Target, a cupin domain-containing protein from Vibrio: MNLFYEADNHPWEYLGNGLKRKVVSLTKDLMAVHLCFDKGAVGAVYDHTVQEQIGYVVKGSFEVEVDGNKQILNAGDAFMAHRHLEKGAKSLEHDSVLLDLVNPH

Starting binder, a nanobody (VHH): QVQLQESGGGLVQAGGSLRLSCAASGTNFRYYRMGWYRQAPGKERELVAGISVVGSTYYADSVKSRFTISRDNAKNTVYLQMNSLKPEDTAVYYCAAITVSSFGEYYWGQGTQVTVSS

Here is the predicted structure of the unmutated complex.
Amino acid sequence: MNLFYEADNHPWEYLGNGLKRKVVSLTKDLMAVHLCFDKGAVGAVYDHTVQEQIGYVVKGSFEVEVDGNKQILNAGDAFMAHRHLEKGAKSLEHDSVLLDLVNPH
Amino acid sequence: QVQLQESGGGLVQAGGSLRLSCAASGTNFRYYRMGWYRQAPGKERELVAGISVVGSTYYADSVKSRFTISRDNAKNTVYLQMNSLKPEDTAVYYCAAITVSSFGEYYWGQGTQVTVSS
């Protein structure tokens, strides 16, 4: 089990639609992921069964919608979504990055 | 991007068994939640069974105790063992890989037909 994450040792996985990810950590009960967006790229939840999550803005800025409520979030800002809430994010700057904290179950 | 190919479908008598396989190619299979979905004619696609990145499983009530999902990360493969099949299980079965993130992306196979005769 690796106790340290060193970002330069992990290649990006390209997901399509201007999104790419790196898995920061995976344990039995925690998963952390970096999501990087091209400017204007949109991430949206297709399935409403998604577990609770926190998205934290590491770099850049996003227009985030949770349950119909829109807000612009900058580095240091965060959102949370309870299970079954619709959500989406649009990157407003090139290489904007979210840290996603999710339950891996 | 991950690419998925199902196999193992076919025609079977009620009460019989089939084992579906889904081979994944691309990258990072171990970091995807995997699932089997099915779609009967005129119906919406429904989740049948799921398996998380850490091996936790989910089953729809209609298939619980009859179906078993498993994964082999060394072989980049997910399986669905289907026992005690009923005519109601007739559908196209799809393998799905889902990124685990704030904004999960779904990647789908082409589907394999399962037909259960009376």

Numbering is sequential along each chain, with no antibody scheme. The structures and binding outcomes are all predictions, unsupported by experimental measurement.

The site is built mostly from the target's strands. The nanobody's CDR1 lies against target Glu13, Arg21, Val23 and Leu26, while CDR2 covers target Pro104 and His105 at the end of the chain. CDR3 reaches among the strands, where binder Ser102 hydrogen-bonds to target Gln53 and Asp100, and binder Phe103 occupies a pocket lined by target Gly43, Ala44, Phe79, Lys87, Gly88, Ala89 and Leu98. Each variant is compared with its parent sequence, the best design up to that point, and mutations always refer to the binder.

## Variant 1: Tyr31Met + Ser52Ala

Binder Tyr31 packs against target Val23 and Leu26, with a backbone hydrogen bond to target Arg21, and binder Ser52 touches target His105. Predicted affinity decreases, so the parent stays. Both replacements keep those contacts, but binder Val53 leaves target Pro104. A looser CDR2 or the missing aromatic ring could be responsible.

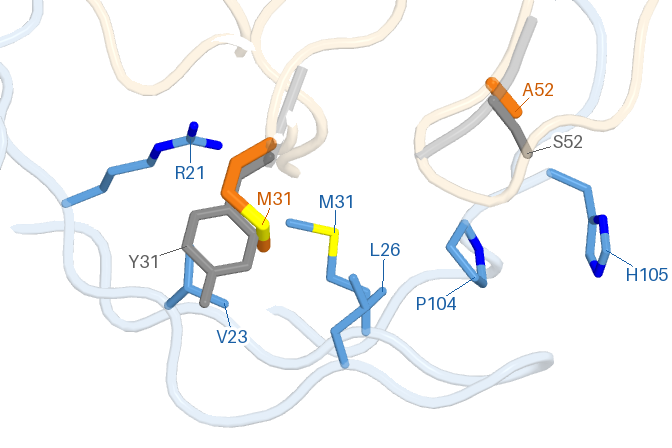
Tyr31Met + Ser52Ala near target Arg21, Val23, Leu26 and His105, with old side chains gray, new ones orange and target residues blue. The close-ups each come from a single predicted structure, whose polar contacts are dashed; a bond that most other predictions lack is treated as absent in the text.

## Variant 2: Tyr32Lys

Binder Tyr32, in CDR1, packs against target Glu13 and hydrogen-bonds to it. The binding outlook is likely negative, and the mutation is dropped. The lysine forms a salt bridge with that glutamate but also comes close to target Arg21. Repulsion and lost ring packing probably outweigh the new ion pair.

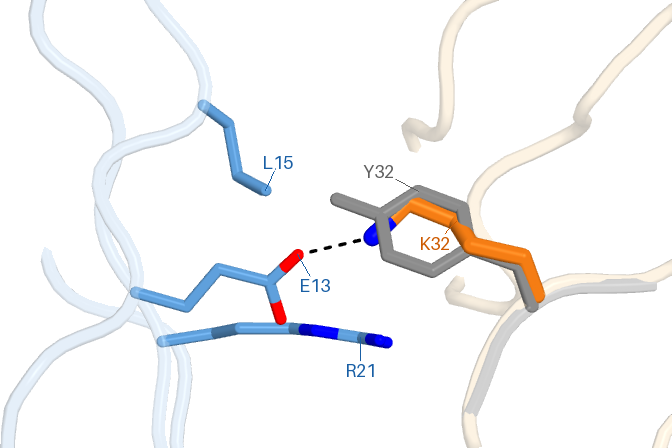
Tyr32Lys with target Glu13, Leu15 and Arg21.

## Variant 3: Tyr31Phe

This removes only the hydroxyl from the binder ring resting on target Val23 and Leu26. The computed verdict is essentially unchanged binding, and the parent stands. Phenylalanine keeps both the packing and the backbone bond to target Arg21, so the hydroxyl appears dispensable on this hydrophobic patch.

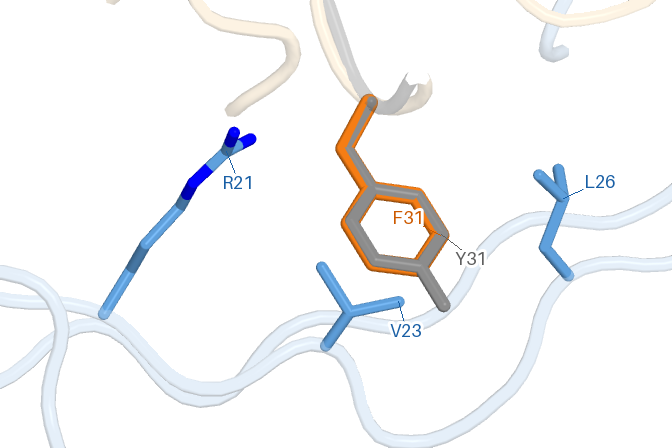
Tyr31Phe with target Arg21, Val23 and Leu26.

## Variant 4: Ser52Gly + Ser56Thr

Both CDR2 serines touch target His105, and binder Ser56 also hydrogen-bonds to it. Predicted affinity is maintained, and neither mutation is adopted. Threonine preserves the hydroxyl and its bond, while glycine makes only slight contact. Binder Val53 trades packing on target Pro104 for a backbone hydrogen bond, and binder Tyr106 loses its bond to target Asp47. The gains and losses may roughly cancel.

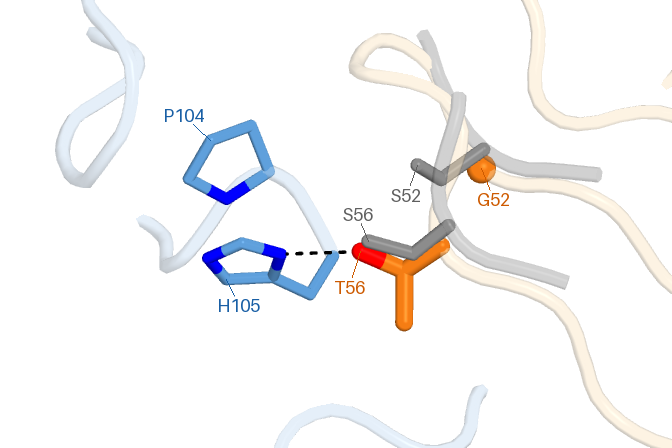
Ser52Gly + Ser56Thr with target Pro104 and His105.

## Variant 5: Tyr31Phe + Ser101Asn + Glu105Gln

Binder Tyr31 sits on target Val23 and Leu26. In CDR3, Ser101 grazes target Leu35, Gln53, Asp100 and Val102, and Glu105 grazes target Asn17 and Leu19. The binding outlook is likely positive, and this becomes the parent sequence. Binder Asn101 now packs against target Val33 and Leu35, while binder Gln105 remains in light contact. Since Tyr31Phe alone is neutral, the gain probably comes from CDR3, through fuller packing, removal of a charge near leucines, or both.

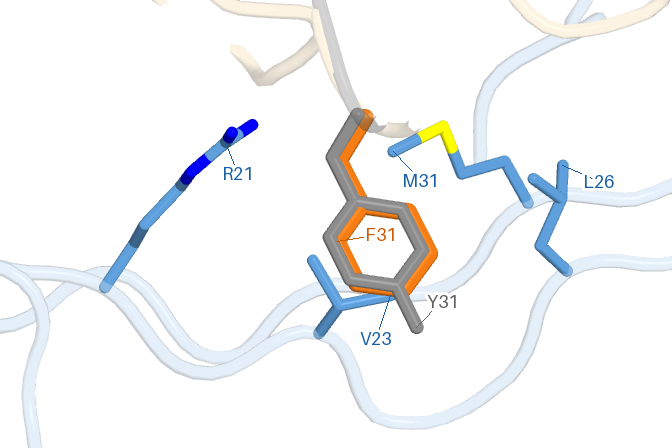
Tyr31Phe with target Arg21, Val23, Leu26 and Met31.

## Variant 6: Arg33Lys + Asn101Gly

Binder Arg33 hydrogen-bonds to target Gln51, and binder Asn101 packs against target Val33 and Leu35. The modelled verdict is unchanged binding, so the parent stays. Lysine finds no stable partner and glycine makes little contact, but binder Ser102 and Phe103 move against target Leu35. The backbone bond to target Arg21 also passes from binder Phe31 to binder Val100, so the loops seem to compensate.

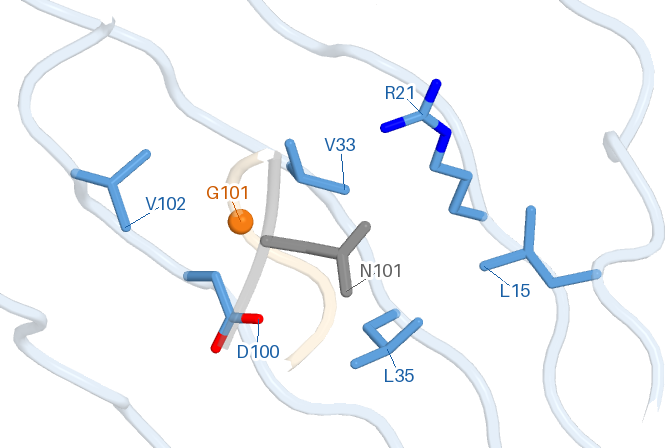
Asn101Gly with target Val33, Leu35, Asp100 and Val102.

## Variant 7: Val54Ser + Tyr58His + Phe103Tyr

Binder Val54 packs against target Leu26, Lys28, Pro104 and His105, binder Tyr58 has no steady partner, and binder Phe103 fills the pocket. Predicted affinity decreases sharply, and the variant is discarded. Serine gives up nearly all the valine's packing, and histidine makes no lasting contact. The new tyrosine hydrogen-bonds to target Gln53 but loses target Phe37 and Phe79. Added polarity at either hydrophobic contact could explain the fall.

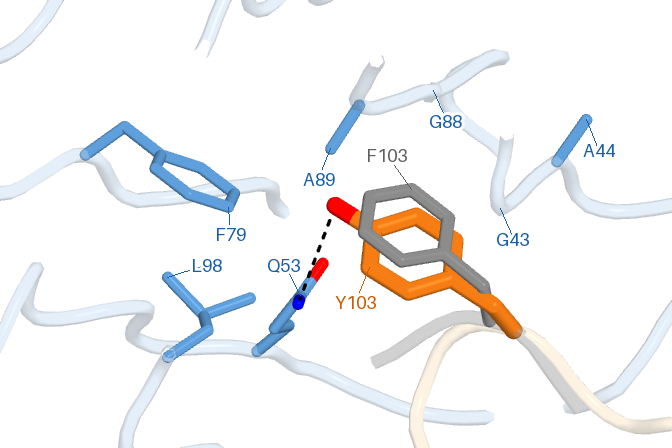
Phe103Tyr with target Gly43, Ala44, Gln53, Phe79 and Ala89.

## Variant 8: Tyr106Phe

In this parent, binder Tyr106 of CDR3 packs against target Asp47 without a hydrogen bond. The binding outlook is likely neutral, and the tyrosine is retained. Phenylalanine has no persistent contact with the target, which suggests that this packing contributes little.

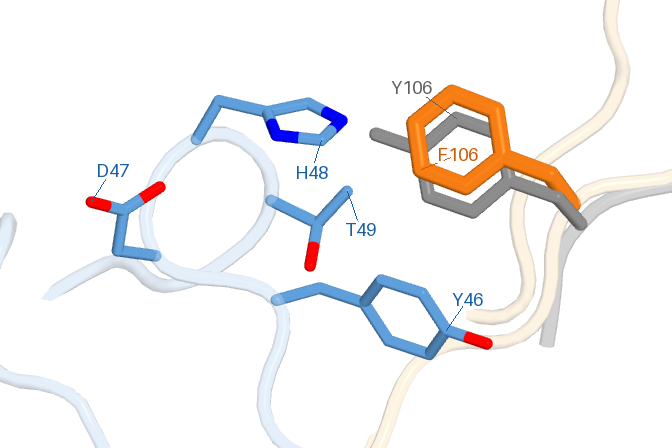
Tyr106Phe with target Tyr46, Asp47, His48 and Thr49.

## Variant 9: Phe31Tyr + Val53Lys + Ile98Lys

Binder Phe31 rests on target Val23 and Leu26, binder Val53 on target Leu26 and Pro104, and binder Ile98 just brushes target Asp47. The computed verdict is greatly reduced binding, so the parent stays. The nanobody cannot be placed reliably, leaving no new contacts to interpret. Tyrosine is already known to be tolerated at 31, so suspicion falls on the lysines, one of which brings charge to a hydrophobic contact.

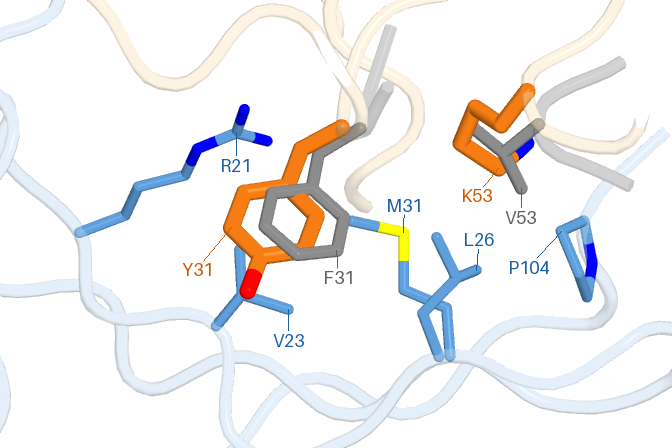
Phe31Tyr + Val53Lys with target Arg21, Val23, Leu26 and Pro104.

## Variant 10: Phe31Gln + Ser56Leu + Ser102Leu

Binder Phe31 covers target Val23 and Leu26, while binder Ser56 and Ser102 hydrogen-bond to target His105 and Asp100, respectively. Predicted affinity decreases steeply, and all three mutations are dropped. Glutamine loses target Leu26, and neither leucine can make the serine's side-chain bond. Binder Leu102 packs against target Gln53, Phe79, Lys87 and Asp100, but crowding a carboxylate with a nonpolar group is probably costly. The individual effects cannot be separated.

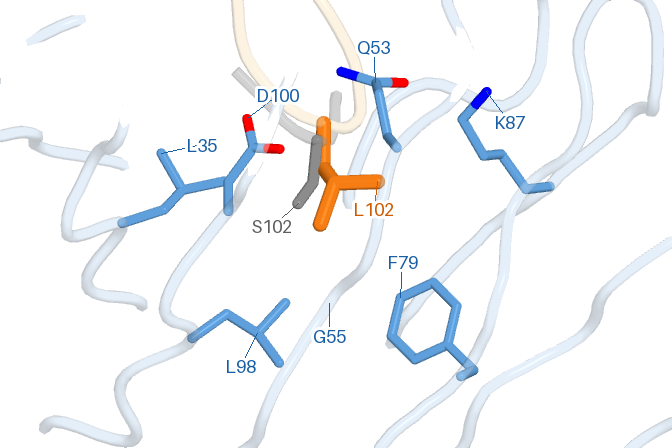
Ser102Leu with target Gln53, Phe79, Lys87 and Asp100.

## Variant 11: Tyr58Arg + Thr99Ala

Binder Tyr58, in CDR2, has no steady contact, and binder Thr99, in CDR3, touches target Leu15 and Arg21. The binding outlook is likely positive, and both mutations enter the parent sequence. Arginine reaches target Thr49, packing against it and hydrogen-bonding. Alanine keeps only target Leu15, while binder Val100 gains a backbone bond to target Arg21. The arginine's reach may help, as may the room freed by alanine.

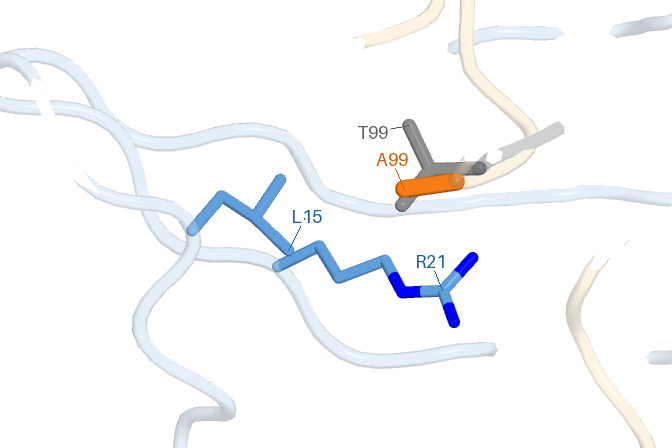
Thr99Ala with target Leu15 and Arg21.

## Variant 12: Val100Phe

Binder Val100 packs against target Met31 and makes that backbone bond to target Arg21. The modelled verdict is greatly reduced binding, and valine stays. The ring lies against target Val102 and Pro104 instead, both original contacts vanish, and binder Ser102 loses a backbone bond to target Lys87. Phenylalanine is apparently too bulky and displaces this stretch of CDR3.

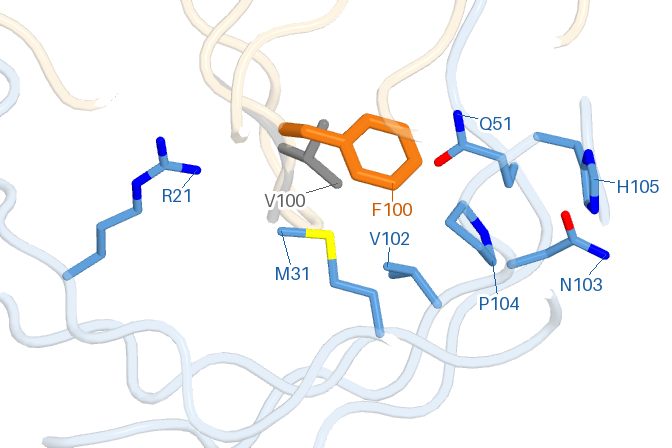
Val100Phe with target Arg21, Met31, Val102 and Pro104.

## Variant 13: Asn28Asp + Arg58Lys + Tyr106Phe

Binder Asn28 grazes target Glu13 and Arg21, binder Arg58 bonds to target Thr49, and binder Tyr106 now hydrogen-bonds to target Asp47. Predicted affinity decreases, leaving the parent in place. Aspartate and lysine find no stable partners, phenylalanine only brushes target Asp47, and binder Arg33 loses a salt bridge to that residue. Weaker polar contact with this target loop is a plausible cause. Tyr106Phe was neutral earlier, but then had no hydrogen bond to lose.

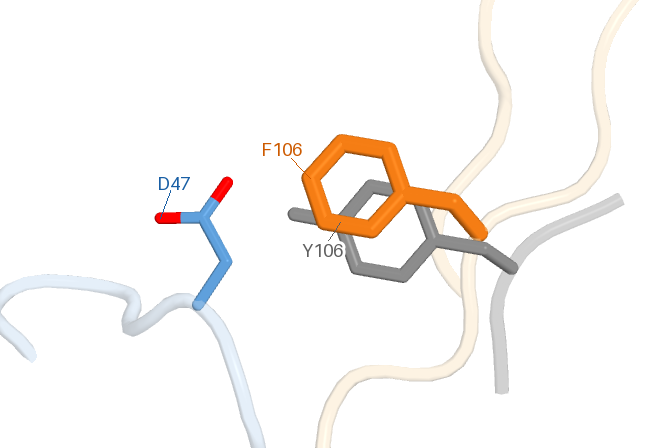
Tyr106Phe with target Asp47.

## Variant 14: Gln105Glu

Binder Gln105 packs against target Leu15, and this mutation restores the starting residue. The binding outlook is likely negative, so glutamine is kept. Glutamate packs against target Leu19 instead, and binder Arg58 loses its bond to target Thr49. A neutral amide probably suits these leucines better than a carboxylate, suggesting that Glu105Gln contributed to the gain in variant 5.

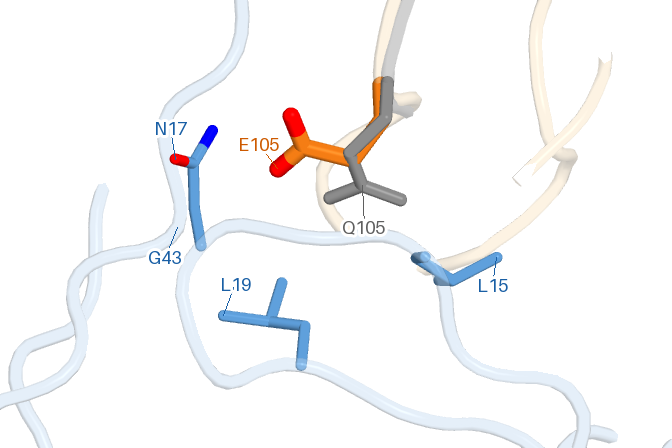
Gln105Glu with target Leu15, Asn17 and Leu19.

## Variant 15: Val54Asn + Gln105Leu + Tyr106Leu

Binder Val54 packs against target Pro104 and His105, binder Gln105 against target Leu15, and binder Tyr106 bonds to target Asp47. The computed verdict is greatly reduced binding, and the parent stands. Binder Leu105 keeps its contact, but binder Leu106 has none and binder Asn54 very little. Binder Ser52 and Ser56 also lose their hydrogen bonds to the target's tail. As in variant 7, a polar residue at 54 may loosen CDR2, though neither variant isolates it.

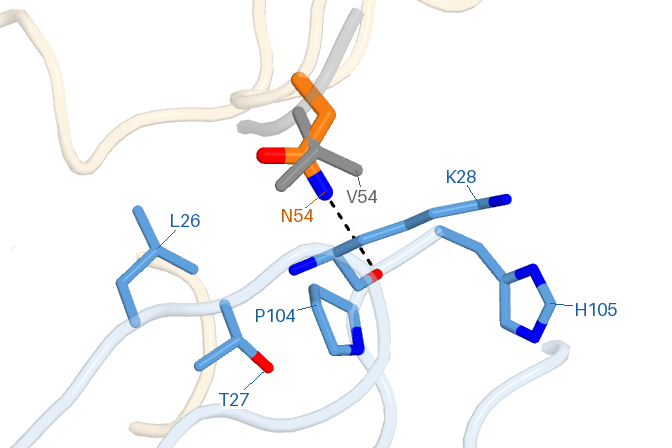
Val54Asn with target Leu26, Lys28, Pro104 and His105.

## Variant 16: Gly104Pro

Binder Gly104 follows the pocket phenylalanine and has no steady contact of its own. Predicted affinity increases, and this becomes the parent sequence. Proline only brushes target Val45 and Val50, and the backbone bond to target Gln53 shifts from binder Ser102 to binder Asn101. These contacts hardly explain the gain. Proline may instead stiffen CDR3 in a shape suited to binding.

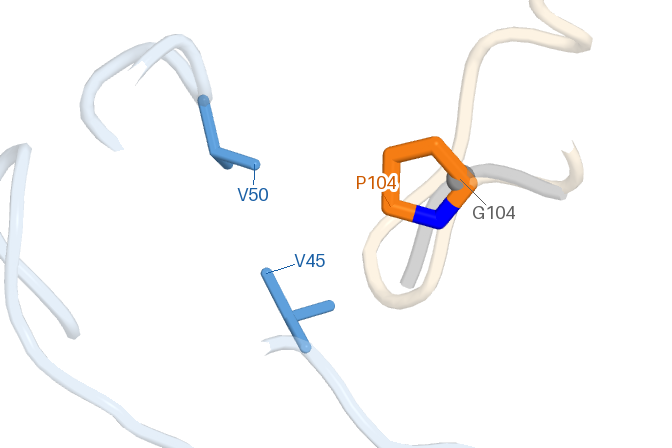
Gly104Pro with target Val45 and Val50.

## Variant 17: Arg30Glu + Asn101Ser

Binder Arg30, in CDR1, has no stable partner, while binder Asn101 touches target Leu35 and bonds through its backbone to target Gln53. The binding outlook is likely neutral, and the parent is unchanged. Glutamate likewise stays clear of the target. Serine keeps the leucine contact but loses the bond, perhaps offset by a new one from binder Gln105 to target Asn17. Together with variant 6, this suggests that asparagine is not essential at 101.

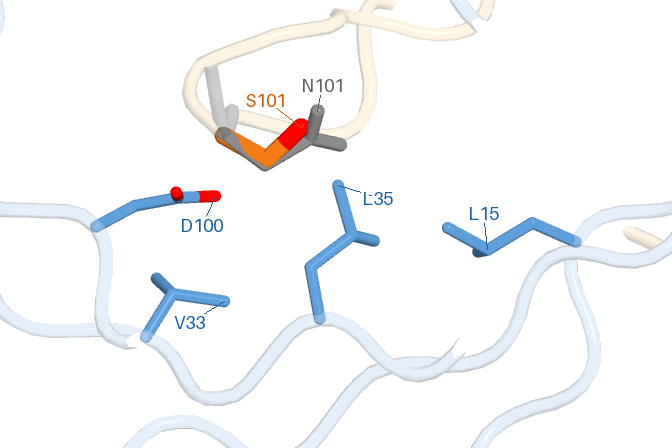
Asn101Ser with target Leu15, Val33, Leu35 and Asp100.

## Variant 18: Phe31Leu + Phe103Val

Binder Phe31 covers target Val23, Leu26 and Met31, and binder Phe103 fills the pocket. The modelled verdict is greatly reduced binding, and both rings are retained. Leucine touches only target Val23 and loses the backbone bond to target Arg21. Valine reaches only target Phe37 and Gly43, and neighbouring CDR3 backbone bonds to target Gln53 and Lys87 disappear. Either smaller side chain may leave too much hydrophobic surface unfilled.

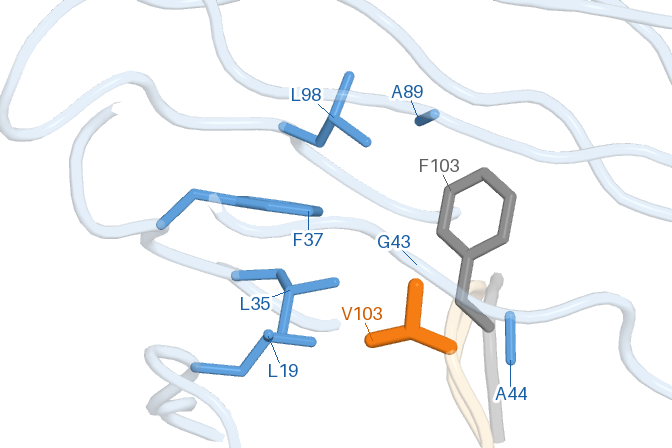
Phe103Val with target Phe37, Gly43, Ala44, Ala89 and Leu98.

## What the target wants

The best design is variant 16, carrying Tyr31Phe + Tyr58Arg + Thr99Ala + Ser101Asn + Gly104Pro + Glu105Gln. Its modelled interface is confident, and it is predicted to bind far better than the starting nanobody.

Final sequence: QVQLQESGGGLVQAGGSLRLSCAASGTNFRFYRMGWYRQAPGKERELVAGISVVGSTRYADSVKSRFTISRDNAKNTVYLQMNSLKPEDTAVYYCAAIAVNSFPQYYWGQGTQVTVSS

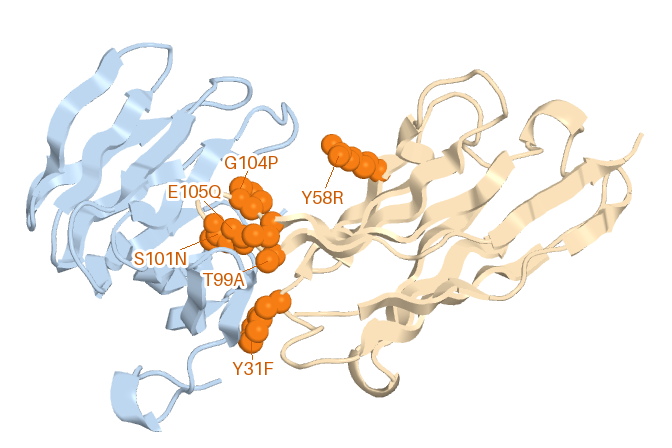
The final complex, with the target pale blue, the binder pale orange and side chains that differ from the start as orange spheres.

The predictions favor a compact CDR3 with phenylalanine at binder position 103 filling the pocket and serine at 102 bonding to target Asp100. Single mutations give the firmest evidence, supporting valine over phenylalanine at binder 100, proline over glycine at 104, and glutamine over glutamate at 105.

In CDR1, they favor an aromatic ring at 31 over target Val23 and Leu26, and tyrosine at 32 against target Glu13. In CDR2, they favor valines at 53 and 54 against target Leu26 and Pro104, and a small hydroxyl side chain at 56 for target His105. Binder Arg58 and Ala99 help as a pair, while binder positions 30 and 101 look tolerant.

The changes to avoid, by these predictions, are bulk at binder 100, lysine at 32 and a negative charge at 105. On evidence from combined mutations, it also seems best to avoid shrinking the rings at 31 and 103, adding polarity at 53, 54 or 103, or replacing the serines at 56 and 102 with leucine.